User: The target is the copper homeostasis periplasmic binding protein CopC from Pantoea: MFYKMKMALTAATVVAGLLCSQQAMAHAHLASAVPADMSSVAQSPDKLSLSFTEDLEVGFSGVKITDASGATVKEGKAELAPADKKNLIIPITTPLKAGDYQIEWHALSVDGHKTQGKYMFTVK

The starting nanobody is: QVQLVETGGGLVQPGGSLKLSCAASGSSFTIIAMGWYRQAPGKQRELVATMLDEDLTNSEDSVKGRFTISRDNAKNTVYLQMNSLKPEDTAVYYCNALAKRKRLRSYWGQGTQVTVSS

Predicted structure:
């Protein structure tokens, strides 16, 4: 009887905690990028890959790429990776010259939360 | 429910300008984002410009520098200022809004015709 009551209370607490955790995971935050934040790459990437913590609305998610002079860099159409709605892909259609690049990103999660941020990488 | 009404389409000469407007109305919904898509004859509907927030916009490459999306939050209205219009811009332009009550849902207007005569 005592052991069964302890197990039941523990199980209920864990279930409640898991439900609360699922509700708290509403905002899309940048989890990782390729090229990574603060990294240097030997040559221009052919795309940026931004991985988020939530599924995205691709039509309202994107980036602004700025070179060291402050000029905006042209990029291809933003898309989601095949079979991964958390992975925003930005094609780089004109190879990036050597230099520093700032990536200002914005994201809309499928549950309607807006987030934004920025990171940088260098092409050597 | 959200209702979208587009205005401002019409016939214009190449190099001309038009300003499209889309007013959103409804109750019990929060408008999260608004934007414009277009569909030319025989083509798929494509993104033209979208606005998540005042400085957070997406646009198709072919319209960058020529088209500007803006919003009047007090009127729940999104605008598309179209400058330097080309025959290739001829299409039906559709307003899109994403609105949330419990879930994010997509709403579309009926479209407004833009014709750029060559």
């Amino acid at each position: 009887m005592f052991y069964k009551m302890k197990m039941a209370l523990t199980a209920a607490t864990v279930v409640a905690g898991l439900l609360c955790s699922q509700q708290a995971m509403a905002h899309a935050h940048l989890a990782s990028a390729v090229p990574a934040d603060m990294s240097s790459v030997a040559q221009s990437p052919d795309k940026l890959s931004l991985s988020f913590t939530e599924d995205l609305e691709v039509g309202f998610s994107g980036v602004k790429i700025t070179d060291a002079s402050g000029a905006t860099v042209k990029e291809g159409k933003a898309e989601l990776a095949p079979a991964d709605k958390k992975n925003l892909i930005i094609p780089i259609t004109t190879p990036l010259k050597a230099g520093d690049y700032q990536i200002e990103w914005h994201a809309l999660s499928v549950d309607g939360h807006k987030t934004q941020g920025k990171y940088m990488f260098t092409v050597k | 429910q959200v209702q979208l009404v587009e205005t401002g389409g019409g016939l214009v000469q190449p190099g001309g300008s038009l300003k499209l407007s889309c007013a959103a109305s409804g109750s019990s919904f929060t408008i999260i984002a608004m934007g414009w898509y277009r569909q030319a004859p025989g083509k798929q509907r494509e993104l033209v410009a979208t606005m998540l927030d005042e400085d957070l916009t997406n646009s198709e490459d072919s319209v960058k520098g020529r088209f500007t999306i803006s919003r009047d939050n007090a009127k729940n209205t999104v605008y598309l200022q179209m400058n330097s219009l080309k025959p290739e811009d001829t299409a039906v332009y559709y307003c899109n809004a994403l609105a949330k009550r419990k879930r994010l849902r997509s709403y579309w207007g009926q479209g407004t015709q833009v014709t750029v005569s060559s």

Where does it sit?

Reply: It covers target loop residues Glu57, Gly59 and Phe60, and the target stretch from His106 to Gln116, where two strands flank a short loop. Every structure and binding outcome here is predicted rather than measured. Numbering is sequential along each chain, without an antibody scheme, and residues are the nanobody's unless marked as the target's.

User: What does Asp53Leu do?

Reply: Predicted binding is far weaker. Asp53 in CDR2 only grazes target Lys114, yet the mutant cannot be placed reliably. Losing a negative charge near that lysine may matter. The start remains the working design.

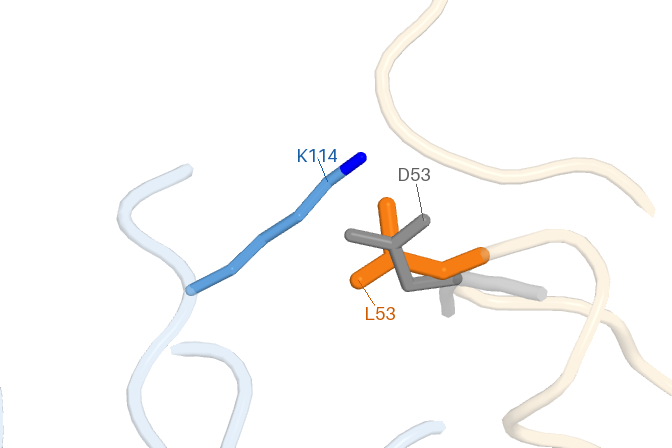
Asp53Leu beside target Lys114, with the old side chain gray, the new one orange and target residues blue. Throughout, dashed lines are the polar contacts of just the one model drawn; only those that persist from model to model count as bonds in the text.

User: And Leu56Arg + Lys102Arg?

Reply: Predicted affinity is higher, and this becomes the working design. In CDR2, Arg56 keeps leucine's packing against target His106 and Gln116 and adds hydrogen bonds to target Gln116 and the backbone of target Thr115. Ile32 also gains contact with target Gly112. Position 102 in CDR3 has no lasting contact either way, so Arg56 is the likelier contributor, though the pair does not isolate it.

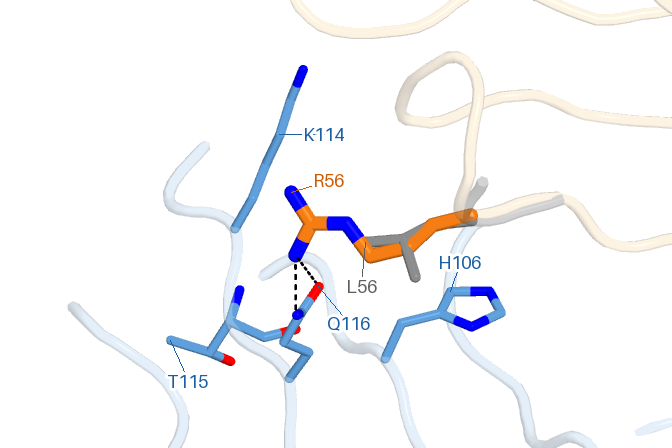
Leu56Arg with target His106, Lys114, Thr115 and Gln116.

User: What about Thr57Ile?

Reply: Predicted binding is stronger, so the change is kept. Both side chains merely brush target His106 from CDR2, leaving the gain unexplained by contacts.

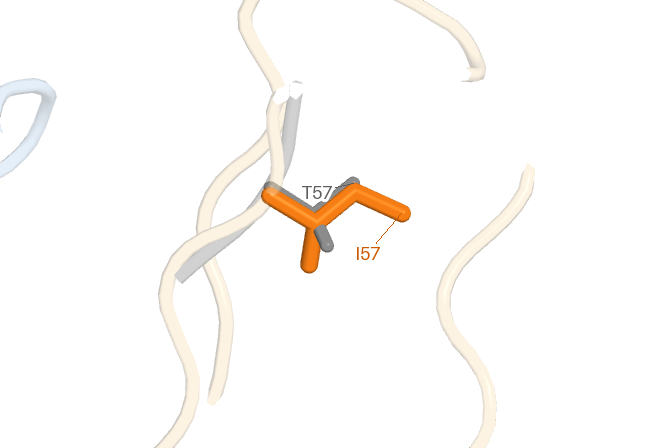
Thr57Ile, with no target residue near enough to draw.

User: How does Ile32Leu fare?

Reply: It has far lower predicted affinity and is dropped. This CDR1 residue keeps its backbone hydrogen bond to target Lys114 but loses target Leu108. In CDR3, Lys100 and Leu104 also lose contacts with target Asp111, Glu57 and Gly112. Isoleucine branches closer to the backbone than leucine, a shape that may fit better here.

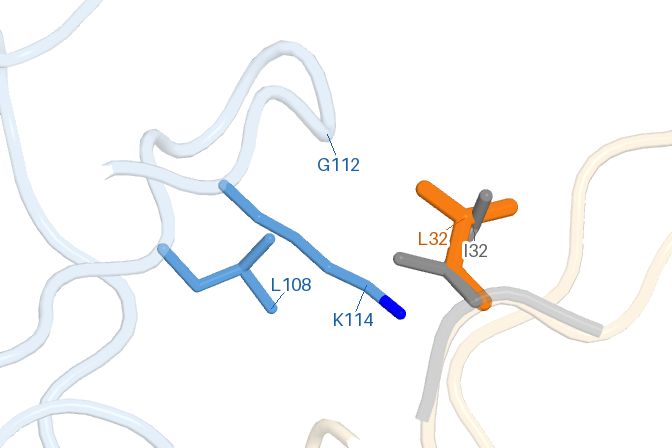
Ile32Leu with target Leu108, Gly112 and Lys114.

User: And Arg103Lys?

Reply: Predicted affinity is about the same. Neither positive side chain engages the target steadily from this CDR3 position, and Arg103 stays.

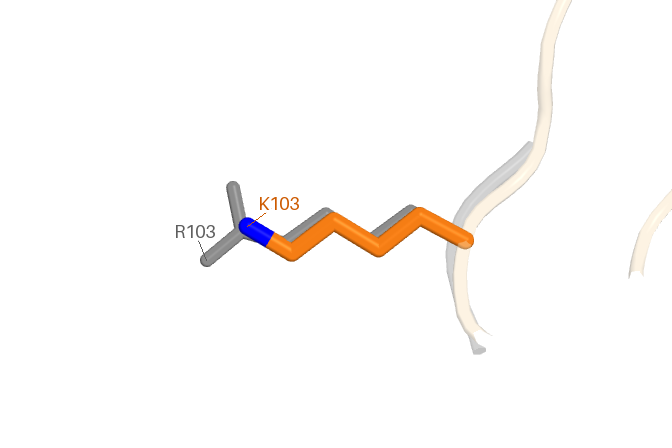
Arg103Lys, with no target residue in drawing range.

User: What about Thr50Tyr + Ile57Val + Leu104Asn?

Reply: Predicted binding is much weaker, so none is kept. Tyr50 in CDR2 trades threonine's hydrogen bond to the target Gly59 backbone for bonds to target Ser61, Gly62 and His106, while Asn58 loses both its bonds to the target backbone. Asn104 swaps leucine's packing for hydrogen bonds to the backbone of target Val110 and Asp111, and Val57 stays peripheral. The new bonds apparently fail to repay the losses, though no single change can be blamed.

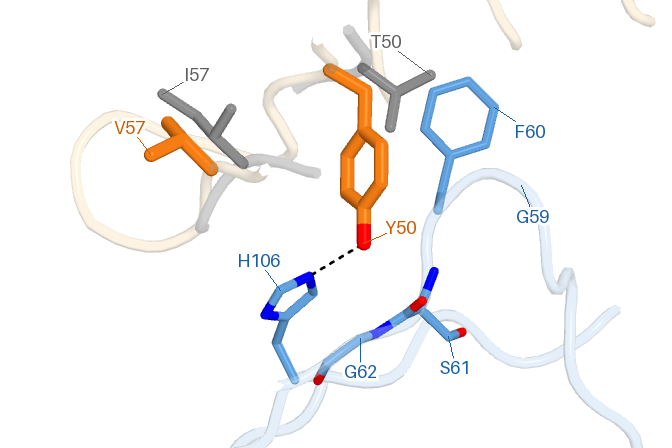
Thr50Tyr + Ile57Val with target Gly59, Phe60, Ser61, Gly62 and His106.

User: And Gly35Pro + Asn58Pro + Leu98Tyr?

Reply: Predicted affinity is far lower, and the mutant is discarded without a dependable pose. Proline cannot reproduce Asn58's hydrogen bonds to target Gly59, Ser61 and His106, and either proline could distort the backbone. Gly35 and Leu98 both lie by target Phe60, where added bulk may also hurt.

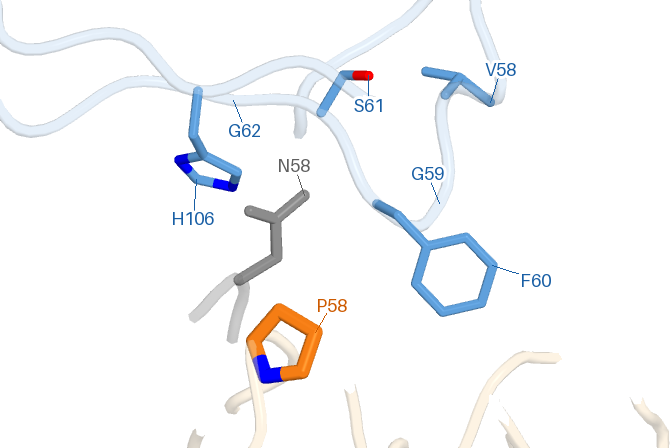
Asn58Pro with target Val58 through Gly62 and His106.

User: What does Ala33Gly + Glu54Pro do?

Reply: It weakens predicted binding and is not kept. Gly33 in CDR1 lacks the methyl group that rests on target Phe60. Position 54 makes no steady contact, but proline may reshape CDR2: Leu52, like Ile32, loses its backbone hydrogen bond to target Lys114. That lysine gains a salt bridge with Asp53 but also sits near the positive Arg56.

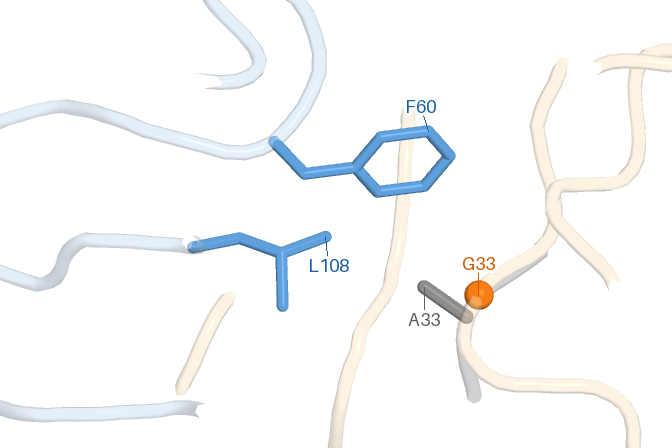
Ala33Gly with target Phe60 and Leu108.

User: And Ile32Val + Leu98Ala?

Reply: Predicted affinity is lower, so the working design stands. Val32 keeps target Leu108 but loses target Gly112, while Ala98 in CDR3 keeps target Phe60 but loses target Glu57. Shortening both side chains may loosen the packing.

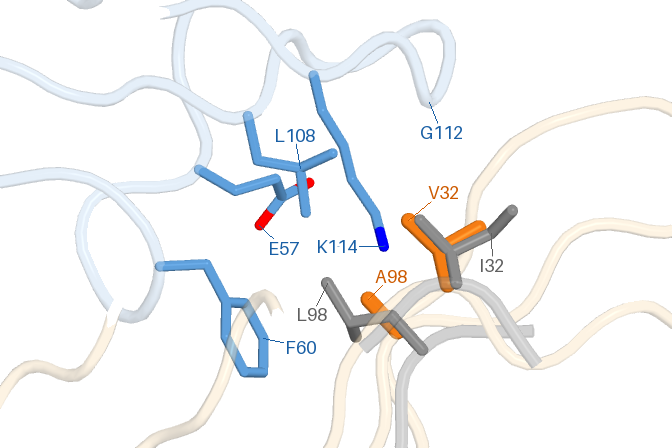
Ile32Val + Leu98Ala with target Glu57, Phe60, Leu108, Gly112 and Lys114.

User: How about Ile32Lys + Gly35Thr + Leu98Tyr?

Reply: Predicted binding is far weaker, and all three are dropped. No reliable pose emerges. Lys32 would put a charge against the target's hydrophobic Leu108 and positive Lys114, and the other changes might crowd target Phe60.

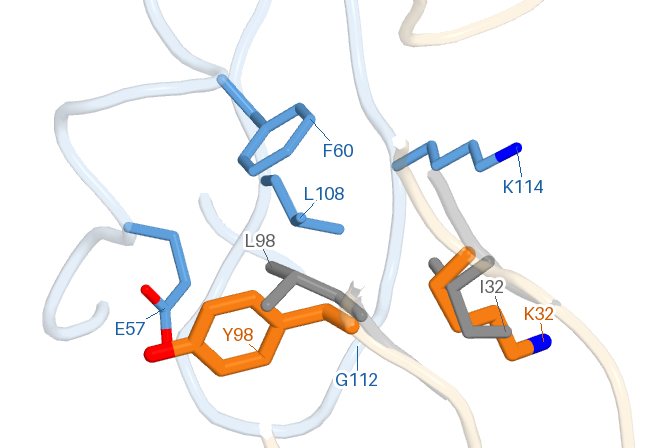
Leu98Tyr + Ile32Lys laid onto the earlier pose, with target Glu57, Phe60, Leu108 and Lys114.

User: And Gly35Tyr + Leu52Phe + Arg56Phe?

Reply: Much lower predicted affinity rules this mutant out, and its placement is uncertain. In the working design, Leu52 nestles among target Phe60, His106, Leu108 and Lys114. Three new rings may overfill the interface, and Phe56 cannot make arginine's hydrogen bond to target Gln116.

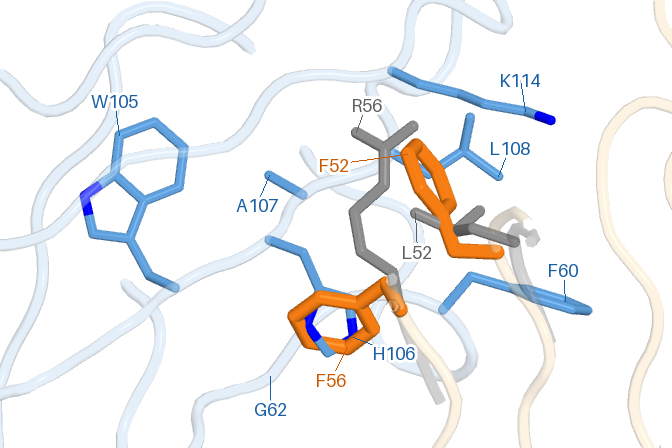
Leu52Phe + Arg56Phe laid onto the earlier pose, with target Phe60, His106, Leu108 and Lys114.

User: What about Arg56Asn + Leu98Tyr?

Reply: Predicted binding is much weaker, and neither is kept. Asn56 hydrogen bonds to target His106 and Gln116 but stops packing against the latter. Tyr98 retains leucine's partners, target Glu57 and Phe60. Elsewhere, Leu52 leaves target Phe60, Lys64 loses its salt bridge to target Glu75, and Lys100 its bond to target Asp111, suggesting that the nanobody shifts.

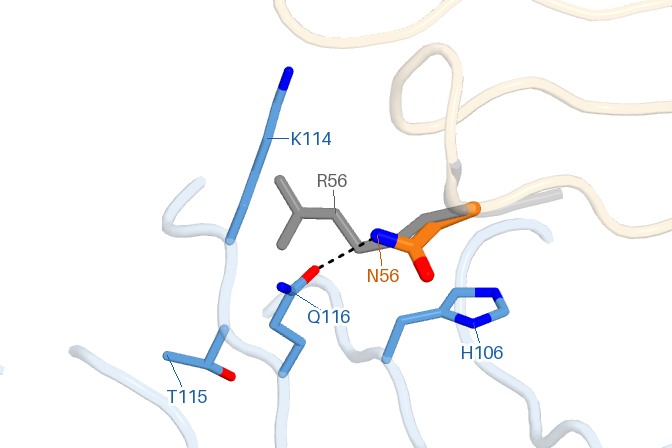
Arg56Asn with target His106, Lys114, Thr115 and Gln116.

User: And Ile32Val alone?

Reply: Predicted affinity is essentially unchanged, so Ile32 stays. Valine keeps the same contacts, supporting the idea that branching near the backbone suits this spot. The earlier loss with Ile32Val + Leu98Ala therefore seems to come from Leu98Ala or the pairing.

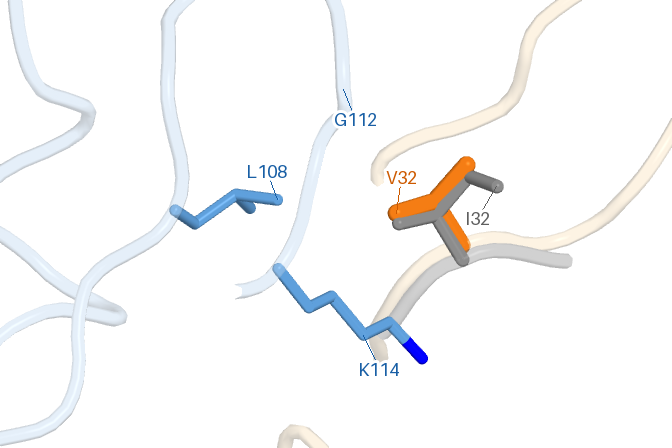
Ile32Val with target Leu108, Gly112 and Lys114.

User: What does Arg56His do?

Reply: It lowers predicted affinity, and Arg56 stays. Histidine still hydrogen bonds to target Gln116 but no longer packs against it. Leu52 loses target Phe60 and His106, and Ile32 its bond to target Lys114. A ring may adapt less well than arginine's flexible chain.

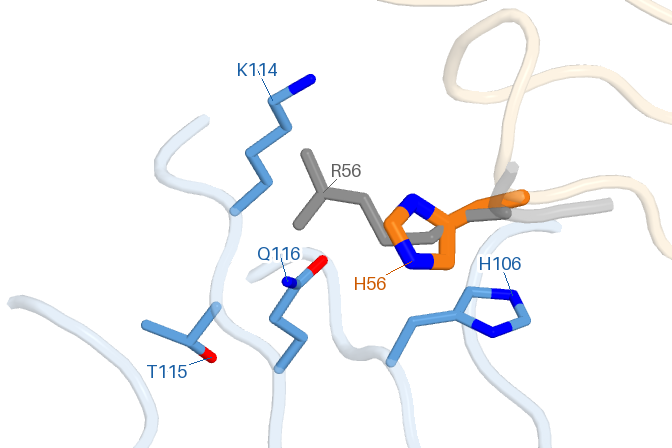
Arg56His with target His106, Lys114, Thr115 and Gln116.

User: And Ile32Val + Ala33Gly + Leu98Ala?

Reply: Predicted binding is stronger, making this the working design, although each change appears in an earlier losing mutant. Val32 lies against target Leu108 and Lys114, Gly33 hardly reaches target Phe60, and Ala98 keeps that ring while losing target Glu57. Leu104 gains target Leu108, but positions 32 and 52 lose their backbone bonds to target Lys114, which now lies near Arg56. Trimming all three together may let the surfaces settle differently, though the contacts alone do not explain the gain.

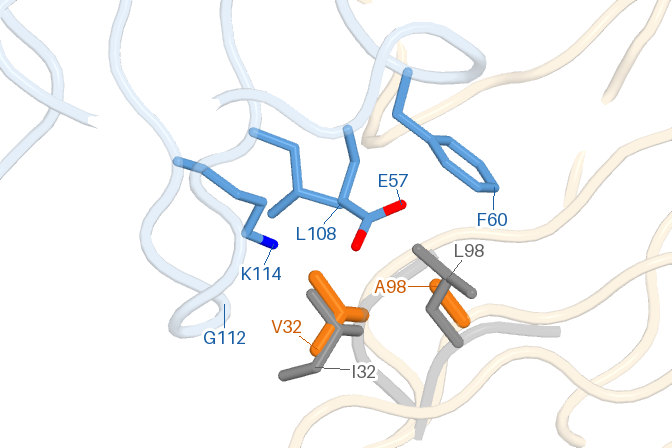
Ile32Val + Leu98Ala with target Glu57, Phe60, Leu108, Gly112 and Lys114.

User: How about Val32Glu + Gly33Asp + Ala98Asp?

Reply: Predicted affinity is far lower, and the mutant is discarded. The nanobody adopts another pose, with Glu32 and Asp33 disengaged and Asp98 forming a salt bridge to target Lys118. Burying three acids against target Phe60 and Leu108 is probably too costly.

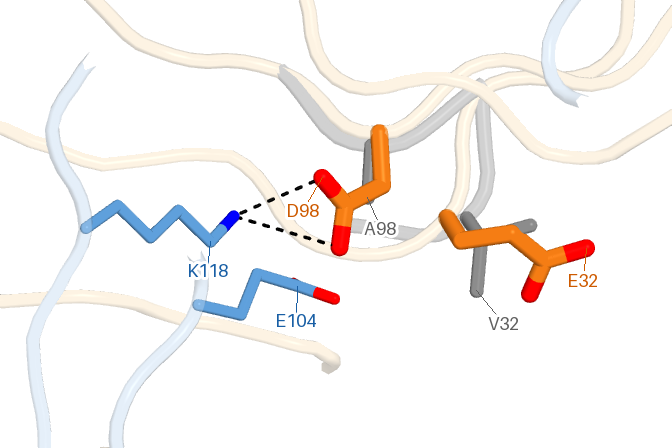
Val32Glu + Ala98Asp with target Glu104 and Lys118, the old binder laid onto the new pose.

User: And Ser28Gly + Arg103Lys?

Reply: Predicted binding holds about level, and neither is adopted. These CDR1 and CDR3 positions have no lasting target contact before or after.

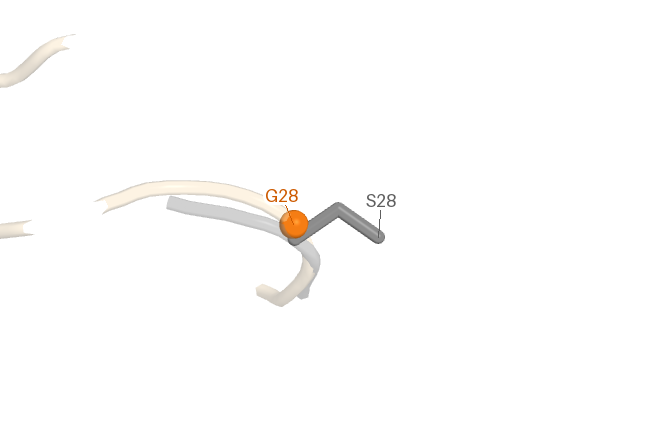
Ser28Gly, with no target residue close enough to show.

User: What about Arg56Tyr?

Reply: Predicted binding is weaker, so Arg56 remains. Tyrosine keeps the packing against target His106 and Gln116 and the hydrogen bond to the latter. It also removes a like charge near target Lys114, and Thr50 regains packing against target Gly59, so the contacts do not account for the loss.

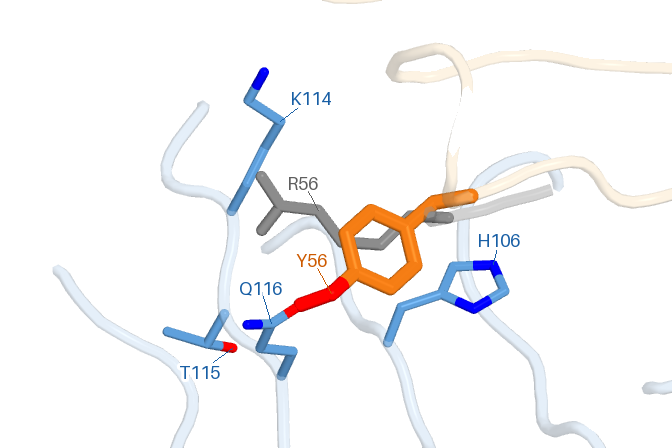
Arg56Tyr with target His106, Lys114, Thr115 and Gln116.

User: Which design is best overall?

Reply: The one carrying Ile32Val + Ala33Gly + Leu56Arg + Thr57Ile + Leu98Ala + Lys102Arg, with a confidently modelled interface and far higher predicted affinity than the start: QVQLVETGGGLVQPGGSLKLSCAASGSSFTIVGMGWYRQAPGKQRELVATMLDEDRINSEDSVKGRFTISRDNAKNTVYLQMNSLKPEDTAVYYCNAAAKRRRLRSYWGQGTQVTVSS

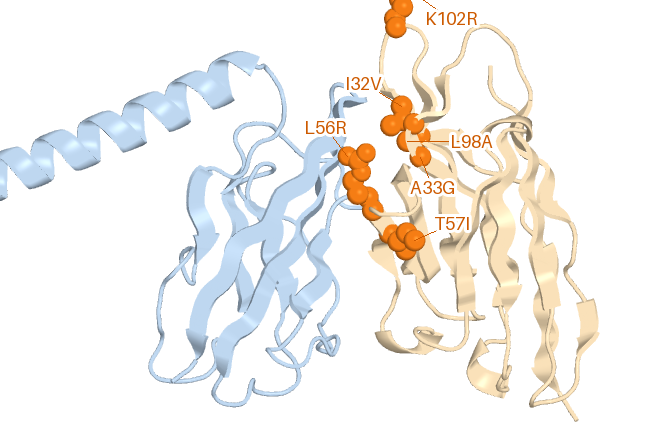
The final complex, target pale blue and binder pale orange, with side chains that differ from the start as orange spheres.

User: What does this target want from a binder?

Reply: The predictions favor compact, nonpolar side chains over target Phe60 and Leu108, supplied by Val32, Leu52, Ala98 and Leu104. Position 32 suits valine or isoleucine, and shrinking 32, 33 and 98 helps as a set. Around that patch, Thr50, Asn58 and Lys100 hydrogen bond to the target backbone. Arginine is favored over histidine or tyrosine at 56, against target His106 and Gln116, and isoleucine over threonine at 57.

They disfavor leucine at 32 or 53, and combinations that bring charges, aromatic rings or prolines into the central patch.